Side-chain swaps in a minibinder against a Uma2 family endonuclease

The starting design was a 77-residue minibinder, modelled against a Uma2 family endonuclease from Cyanophyceae. Every structure and every effect on binding described here was computed, and none was measured.

Target sequence, which may be one domain of the protein: MSRNLLVALYTGLKNQPYAVFVTDQRLWIPECQIATYPDIMVVSEPLTCQEGRKDTLINPVLITEVLSSSTANYDREEKFAAYRTIATFQEYLLISQERLYIEHFQKEGDHWLFTAYETDTIIHLNSLRVEVEIADIYNKVIFS

Starting binder sequence: GVKIAPIPVPAKYDKKTKKATAKLKVKFADGSESEVEKEWNESEIEAPKKAPLTNFMFFDKKNELVFVAKIDFKNLQ

Backbone model:
């Protein structure tokens, strides 16, 4: 899932000022004084680092988390709340690994648009002007 | 976390443009207001078998969820 989404985002964003990161990129959230490691993160160029830490970014636009049963509520509630304090943060994807299921939160002015996808379709990442097919995200994925 | 019951908002379908629209006005306890109008193309709501669950979520200045509107696509006319 993460690799499939990385390929789709990298290809779709090739000619736009964004960098795409998978798994091991540290994100700092100043308002909450915490760090996270999103499964996928799209960051505006030029990259903005935490003061004194060149290995840590602070300007994500899209964050994606792959859900597990133990972390799903935390990802929907506390993590999402922390990420909403980041001024650049526009889009949040929560991807199930148990079934074809994706939650998409998209910032639209003074509110967020939530969409829960249960079938193959196209997700419009409007802040990034890119589209992702759900079937591509789940390509060759076997659910347990 | 505070649990918020979604308030249903019907979408209206325009056969000429083949688009669904939803409109709502929200008044918050602090006296502020929000007015939202959103459109969906027919392809965005013709997901196989059923339209995706779609909500507008509103957070206050303290970053707390205060209102949820659930868009109802089932009653398109």

The binder laid its fourth strand alongside a strand of the target, with backbone hydrogen bonds joining binder Leu53, Asn55 and Met57 to target Ala116, Phe114 and Trp112, respectively. The side chains of those three binder residues gathered around target Phe114, and binder Val36, Phe56 and Phe58 around target His111. Binder Phe59 rested against target Arg84 and Trp112, while binder Asn63, in the following loop, hydrogen-bonded to target Ala81 and Arg84. From the binder's third strand, Ser34 hydrogen-bonded to target Asp110 and Lys38 formed a salt bridge with target Glu108.

Each candidate was made from the baseline, meaning the best design so far, and its swaps were carried forward only if the prediction improved.

The first candidate had proline in place of Lys70, in the binder's fifth strand, and was predicted to perform better against the target than the starting design. Neither residue kept up a contact with the target. Elsewhere, binder Trp40 and Thr54 came to rest on target Leu113, and binder Glu44 on target His124, while binder Leu53 and Asn63 lost their packing against target Ala116 and Arg84, respectively. Proline restricts the backbone, so it may have acted indirectly by adjusting how the binder sat. This candidate became the baseline.

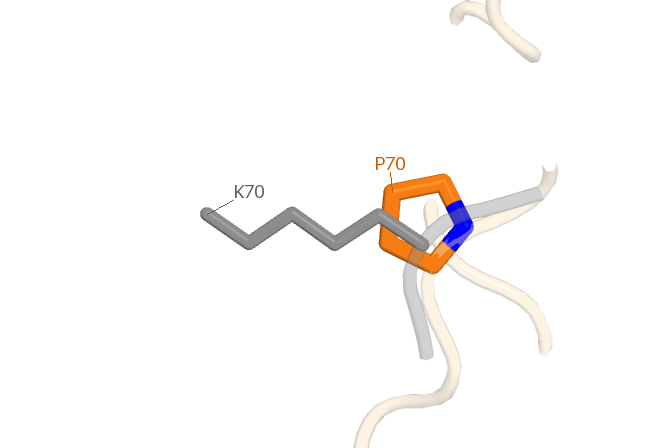
Proline in place of binder Lys70, with the old side chain gray and the new one orange; target residues, blue in these close-ups, are too distant to be drawn here. The close-ups each come from a single predicted structure, whose polar contacts are dashed; a bond that most other predictions lack is treated as absent in the text.

In this binder, leucine in place of Glu44 reduced predicted binding. From the binder's first helix, the glutamate had lain against target His124 and hydrogen-bonded to target Asn126. Leucine, whose side chain cannot form hydrogen bonds, found no lasting partner. Binder Trp40 also left target Leu113, although binder Asn63 regained its packing against target Arg84. The polar patch on the target seemed better served by glutamate, which stayed.

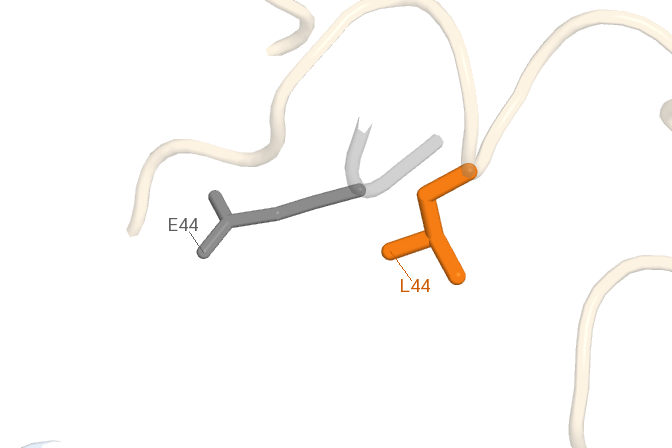
Leucine in place of binder Glu44, with the old binder laid onto the new pose and no target residue near enough to draw.

The next candidate combined isoleucine in place of Glu46 with alanine in place of Leu53, and its modelled binding was weaker than the baseline's. Binder Glu46, in the first helix, had only grazed target Thr121, and isoleucine made no sustained contact. On the fourth strand, alanine preserved the backbone hydrogen bond to target Ala116 but lost leucine's contact with target Phe114. That loss may have mattered, though the effects of the two swaps could not be separated.

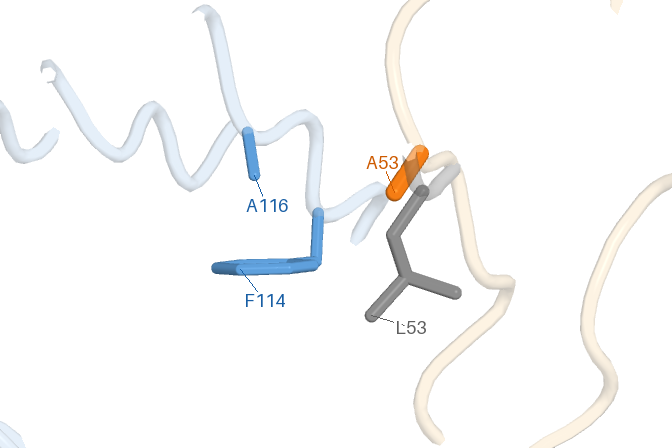
Alanine in place of binder Leu53, with target Phe114 and Ala116.

Leucine in place of Phe59 was worth a look, because it greatly impaired predicted binding. Like phenylalanine, leucine reached from the fourth strand to target Arg84 and Trp112, so the contact partners did not explain the drop. One possibility is that a broad aromatic ring fits against arginine's flat charged group and tryptophan's indole in a way that a smaller, branched side chain cannot.

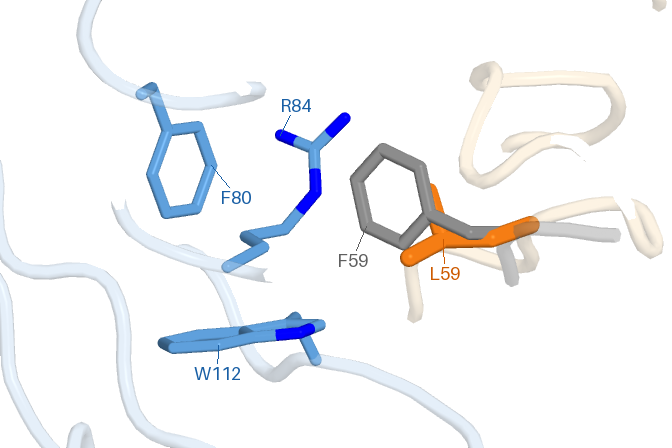
Leucine in place of binder Phe59, with target Phe80, Arg84 and Trp112.

Against the target, the form with asparagine in place of Phe59 was predicted to perform far worse than the baseline. The binder could not be placed reliably, so there were no new contacts to interpret. Asparagine is short and polar, and presumably could not replace the surface that phenylalanine had offered to target Arg84 and Trp112.

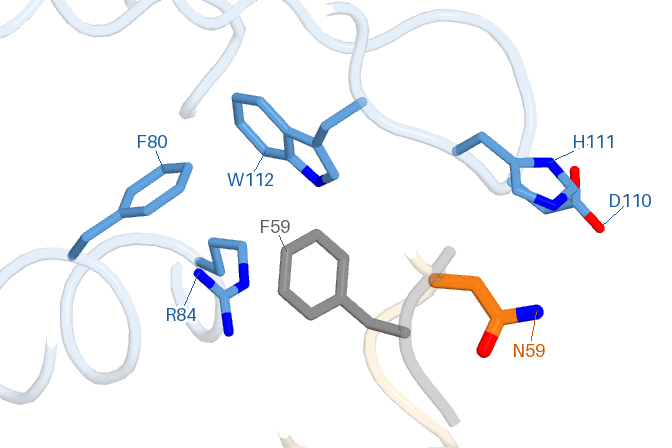
Asparagine in place of binder Phe59, with target Phe80, Arg84, Asp110, His111 and Trp112.

Together, aspartate in place of Glu46 and methionine in place of Asn63 reduced computed binding. Aspartate brushed target Thr121 much as glutamate had. In the binder's loop, methionine kept the backbone hydrogen bond to target Arg84 and lay against target Arg84 and Thr85, but gave up asparagine's side-chain hydrogen bonds to that arginine and to the backbone of target Ala81. Trading those bonds for nonpolar contact looked the likelier cause, although neither swap was tested alone.

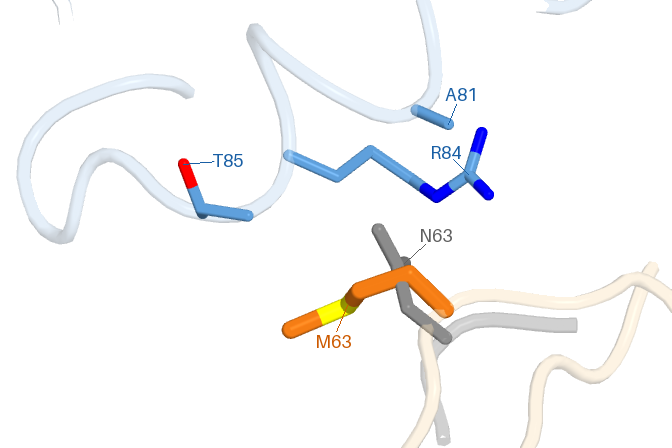
Methionine in place of binder Asn63, with target Ala81, Arg84 and Thr85.

Another candidate carried histidine in place of Phe59 and glutamine in place of Asn63, and its predicted binding was far weaker than the baseline's. Both original residues had engaged target Arg84, and with both replaced the pose was too uncertain to read. Histidine is smaller and more polar than phenylalanine, and glutamine holds its amide one carbon farther out than asparagine. Either difference could have disturbed the fit.

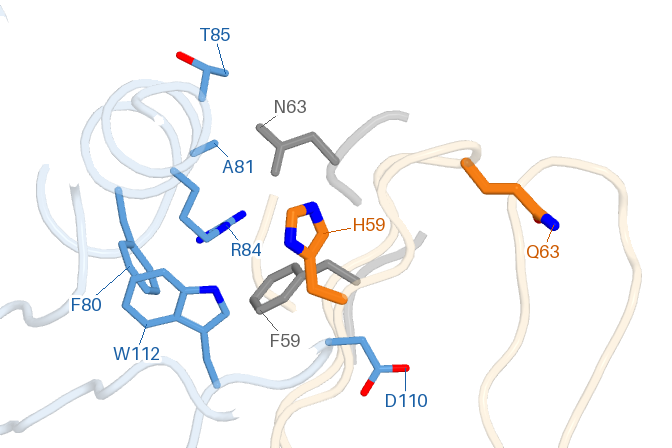
Histidine in place of binder Phe59 and glutamine in place of binder Asn63, with target residues including Ala81, Arg84 and Trp112.

Glutamine in place of Phe59 merited attention, because it severely impaired modelled binding. No dependable arrangement of the complex emerged. Glutamine reaches farther than asparagine, but the extra length brought no rescue, suggesting that a polar amide was a poor substitute for the ring beside target Arg84 and Trp112.

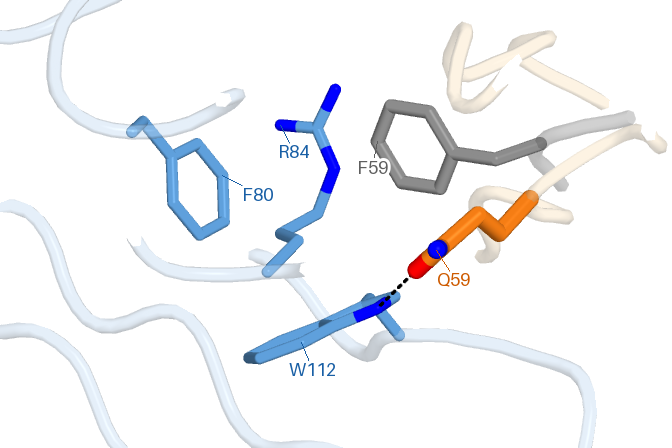
Glutamine in place of binder Phe59, with target Phe80, Arg84 and Trp112.

The form with lysine in place of Phe59 was computed to perform far worse than the baseline. Its position on the target was again unresolved. Lysine can interact favorably with a tryptophan ring, but here it would also have brought a positive charge near target Arg84, and it lacked the flat nonpolar face that this site appeared to prefer.

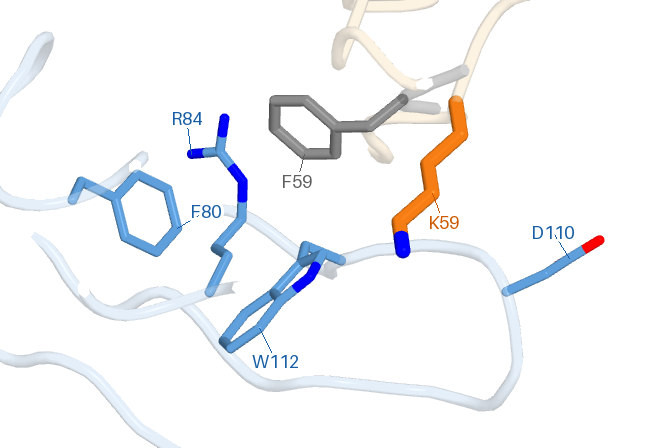
Lysine in place of binder Phe59, with target Phe80, Arg84, Asp110 and Trp112.

In this binder, histidine in place of Phe58 sharply reduced predicted binding. The phenylalanine, on the fourth strand, had leaned against target His111, whereas the histidine candidate had no trustworthy pose. A ring alone was evidently not enough, and the size or nonpolar character of the six-membered ring may have been what counted.

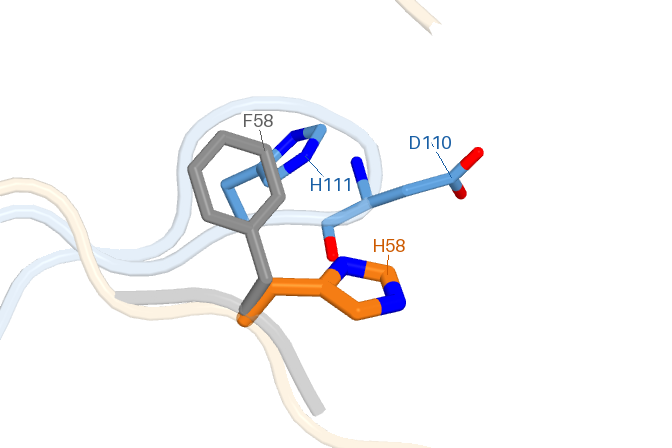
Histidine in place of binder Phe58, with target Asp110 and His111.

Next came histidine in place of Val36, and its computed binding was weaker than the baseline's. Valine, on the third strand, had sat against target His111. Histidine kept that contact and added hydrogen bonds to target Asp110 and His111, so the contacts alone did not account for the result. A polar group must shed water to enter an interface, and the new bonds may not have repaid that cost.

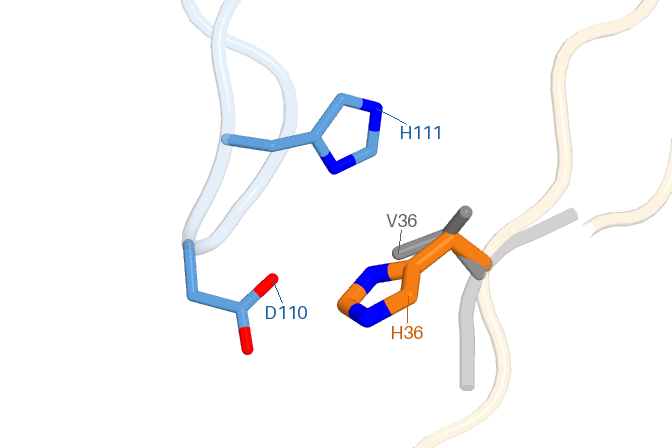
Histidine in place of binder Val36, with target Asp110 and His111.

Lysine in place of Thr54, paired with proline in place of Ile71, was worth examining, because the pair greatly impaired predicted binding. Binder Thr54 had rested on target Leu113, which binder Ile71, on the fifth strand, only skimmed. The new complex could not be modelled with confidence. Lysine may have put a charge against a nonpolar patch, or proline, which lacks a backbone amide hydrogen, may have disrupted its strand, but neither could be singled out.

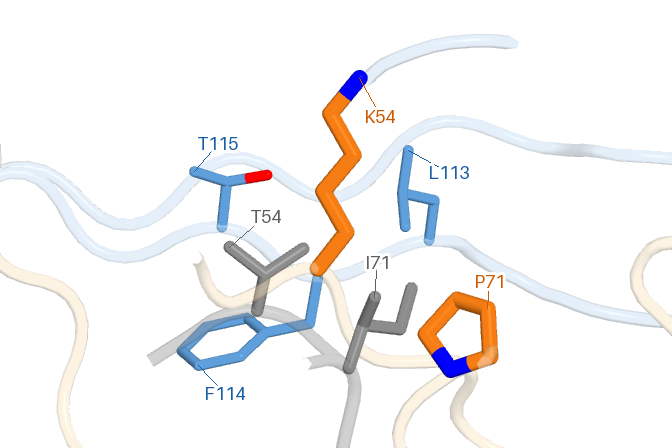
Lysine in place of binder Thr54 and proline in place of binder Ile71, with target Leu113, Phe114 and Thr115.

Against the target, the form with arginine in place of Leu53 was predicted to perform on a par with the baseline. The backbone hydrogen bond to target Ala116 survived. Arginine lost leucine's contact with target Phe114, but settled against target Ala116 and hydrogen-bonded to target Tyr101. These gains plausibly offset the loss, a compensation that alanine had not offered. Leucine was retained.

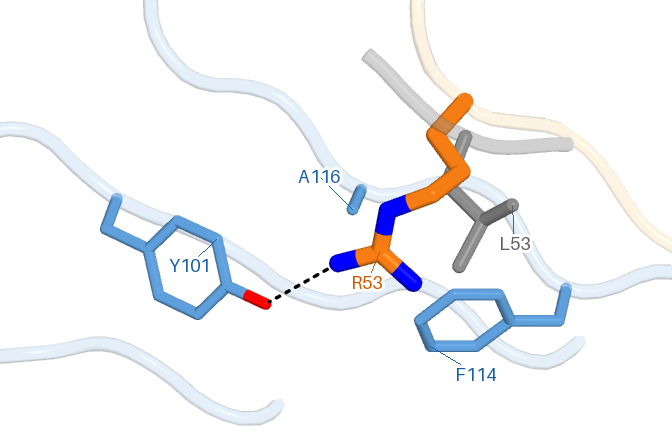
Arginine in place of binder Leu53, with target Tyr101, Phe114 and Ala116.

In this binder, arginine in place of Lys38 boosted predicted binding. Both residues reached from the third strand to lie against target Glu108 and form a salt bridge with it, and the only change elsewhere was that binder Met57 lost some packing against target Trp112. The contacts therefore gave no clear reason for the gain, though arginine's forked guanidinium group may have met the carboxylate with better geometry. Arg38 joined Pro70 in the baseline.

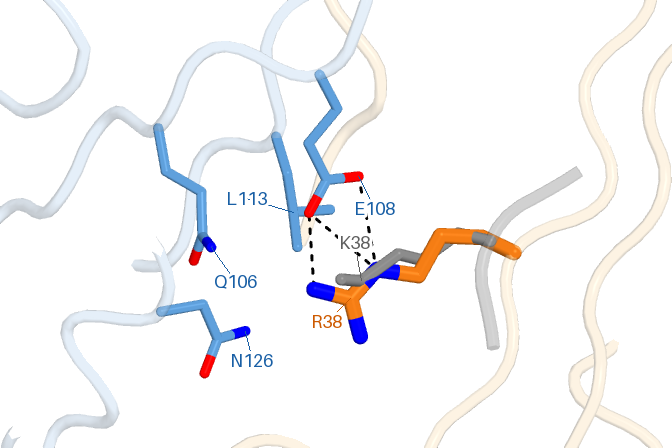
Arginine in place of binder Lys38, with target Gln106, Glu108, Leu113 and Asn126.

The following candidate had arginine in place of Pro48 and alanine in place of Asn55, and its modelled binding was stronger than the baseline's. In the first helix, proline had made no lasting target contact, whereas arginine hydrogen-bonded to target Thr115. Alanine kept the backbone hydrogen bond to target Phe114 but lost asparagine's packing there. Binder Ala47 also gained contact with target Thr121, while binder Ser43 lost a backbone hydrogen bond to target His124 and binder Thr54 left target Leu113. The new bond, or relief from a proline in a helix, could have helped, but the credit belonged to the pair. Both swaps entered the baseline.

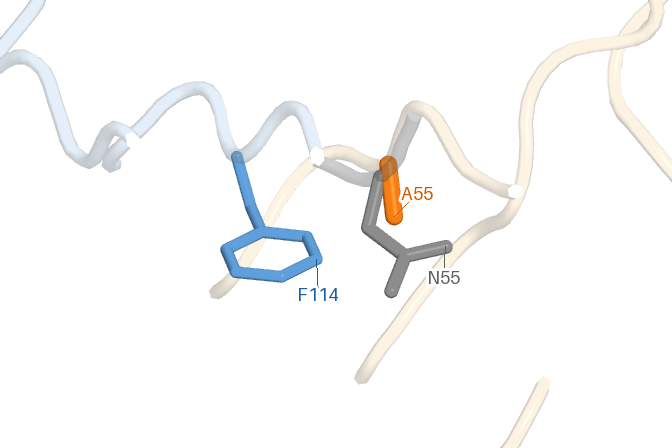
Alanine in place of binder Asn55, with target Phe114.

Arginine in place of Phe59 deserved a look, because it heavily impaired computed binding. Where phenylalanine had sat closely against target Arg84 and Trp112, arginine made only glancing contact with them and with target Gly109 and Asp110. Binder Met57 regained its packing against target Trp112, and binder Trp40 lost touch with target Leu113. A flat but charged group apparently served no better than the other substitutes for the nonpolar ring.

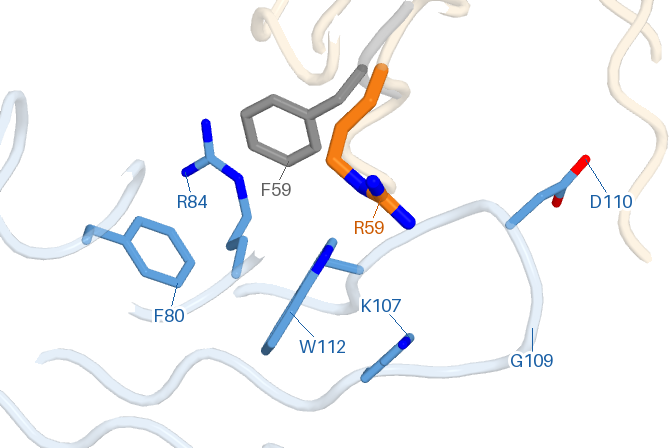
Arginine in place of binder Phe59, with target Phe80, Arg84, Lys107, Gly109, Asp110 and Trp112.

The form with phenylalanine in place of Trp40 was predicted to perform about as well as the baseline. Both side chains extended from the third strand onto target Leu113, which suggested that the smaller ring supplied enough nonpolar surface for this contact. With no clear gain, tryptophan stayed.

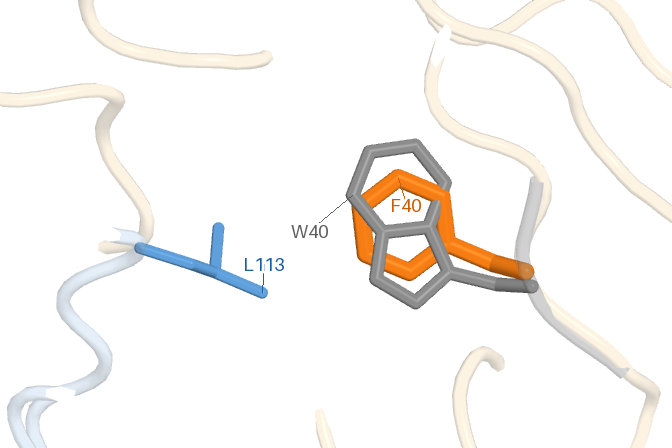
Phenylalanine in place of binder Trp40, with target Leu113.

In this binder, asparagine in place of Glu44 greatly reduced modelled binding. Glutamate's contact with target His124 and its hydrogen bond to target Asn126 both disappeared, and asparagine merely brushed target Asp120 and Thr121. Since nonpolar leucine and polar asparagine had each lost these interactions, the site probably depended on glutamate's reach, its charge, or both.

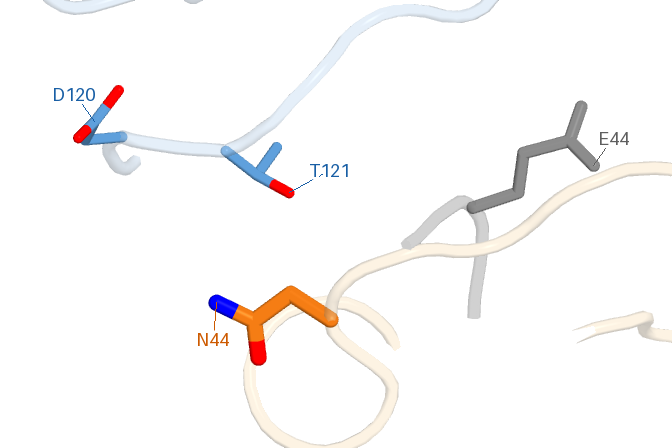
Asparagine in place of binder Glu44, with the old binder laid onto the new pose and target Asp120 and Thr121 drawn.

For the candidate with tyrosine in place of Phe58, predicted binding was on a par with the baseline's. Tyrosine kept the contact with target His111 and added one with target Asp110, to no evident benefit. Set beside the histidine result, this suggested that the six-membered ring mattered and that an added hydroxyl was tolerated. Phenylalanine was kept.

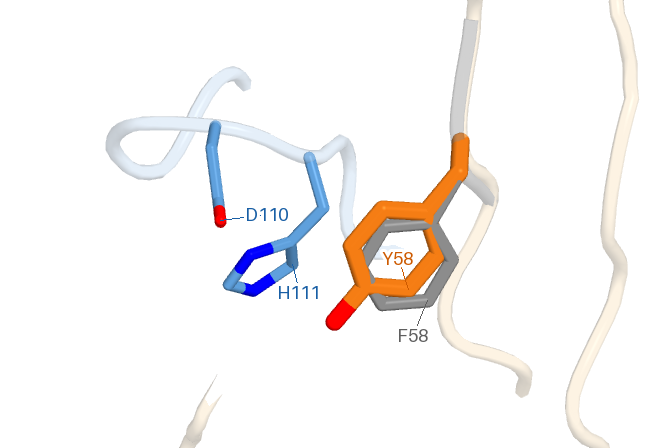
Tyrosine in place of binder Phe58, with target Asp110 and His111.

The best design overall carried proline in place of Lys70, arginine in place of Lys38, arginine in place of Pro48 and alanine in place of Asn55. Its predicted binding was far better than the starting design's, and its interface was modelled with confidence.

Final binder sequence: GVKIAPIPVPAKYDKKTKKATAKLKVKFADGSESEVEREWNESEIEARKKAPLTAFMFFDKKNELVFVAPIDFKNLQ

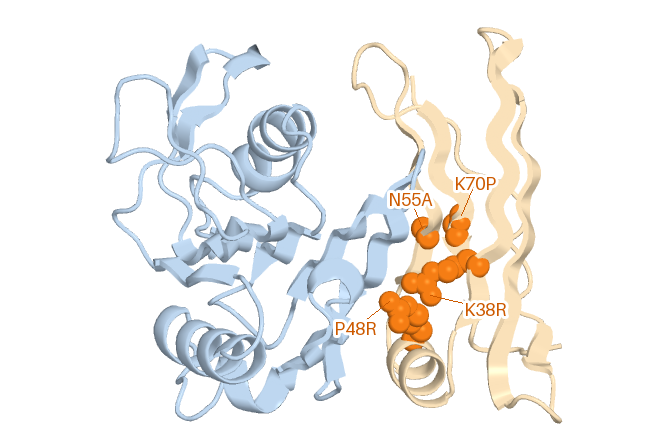
The whole final complex, with the target pale blue, the binder pale orange and the side chains that differ from the start as orange spheres.

Against this target, the predictions favored a binder strand paired with the backbone of target Trp112, Phe114 and Ala116, with aromatic side chains at one end. The clearest preference was for phenylalanine at binder position 59, against target Arg84 and Trp112. Binder position 58 accepted phenylalanine or tyrosine against target His111, and on the adjoining part of the binder, position 40 accepted tryptophan or phenylalanine against target Leu113. Valine was preferred to histidine at binder position 36, while leucine and arginine served about equally at 53. Binder Phe56 and Met57 supplied further nonpolar contact but were never varied.

Around that core, the predictions favored arginine at binder position 38 for target Glu108, and glutamate at 44 for target His124 and Asn126. Asparagine at binder position 63, bonded to target Ala81 and Arg84, and the combination of binder Arg48 and Ala55 were supported only by paired swaps. Binder Pro70 helped from outside the interface. The changes to avoid were aliphatic, polar or charged replacements for binder Phe59, histidine at 58 or 36, shorter uncharged side chains at 44, and lysine at 54 together with proline at 71.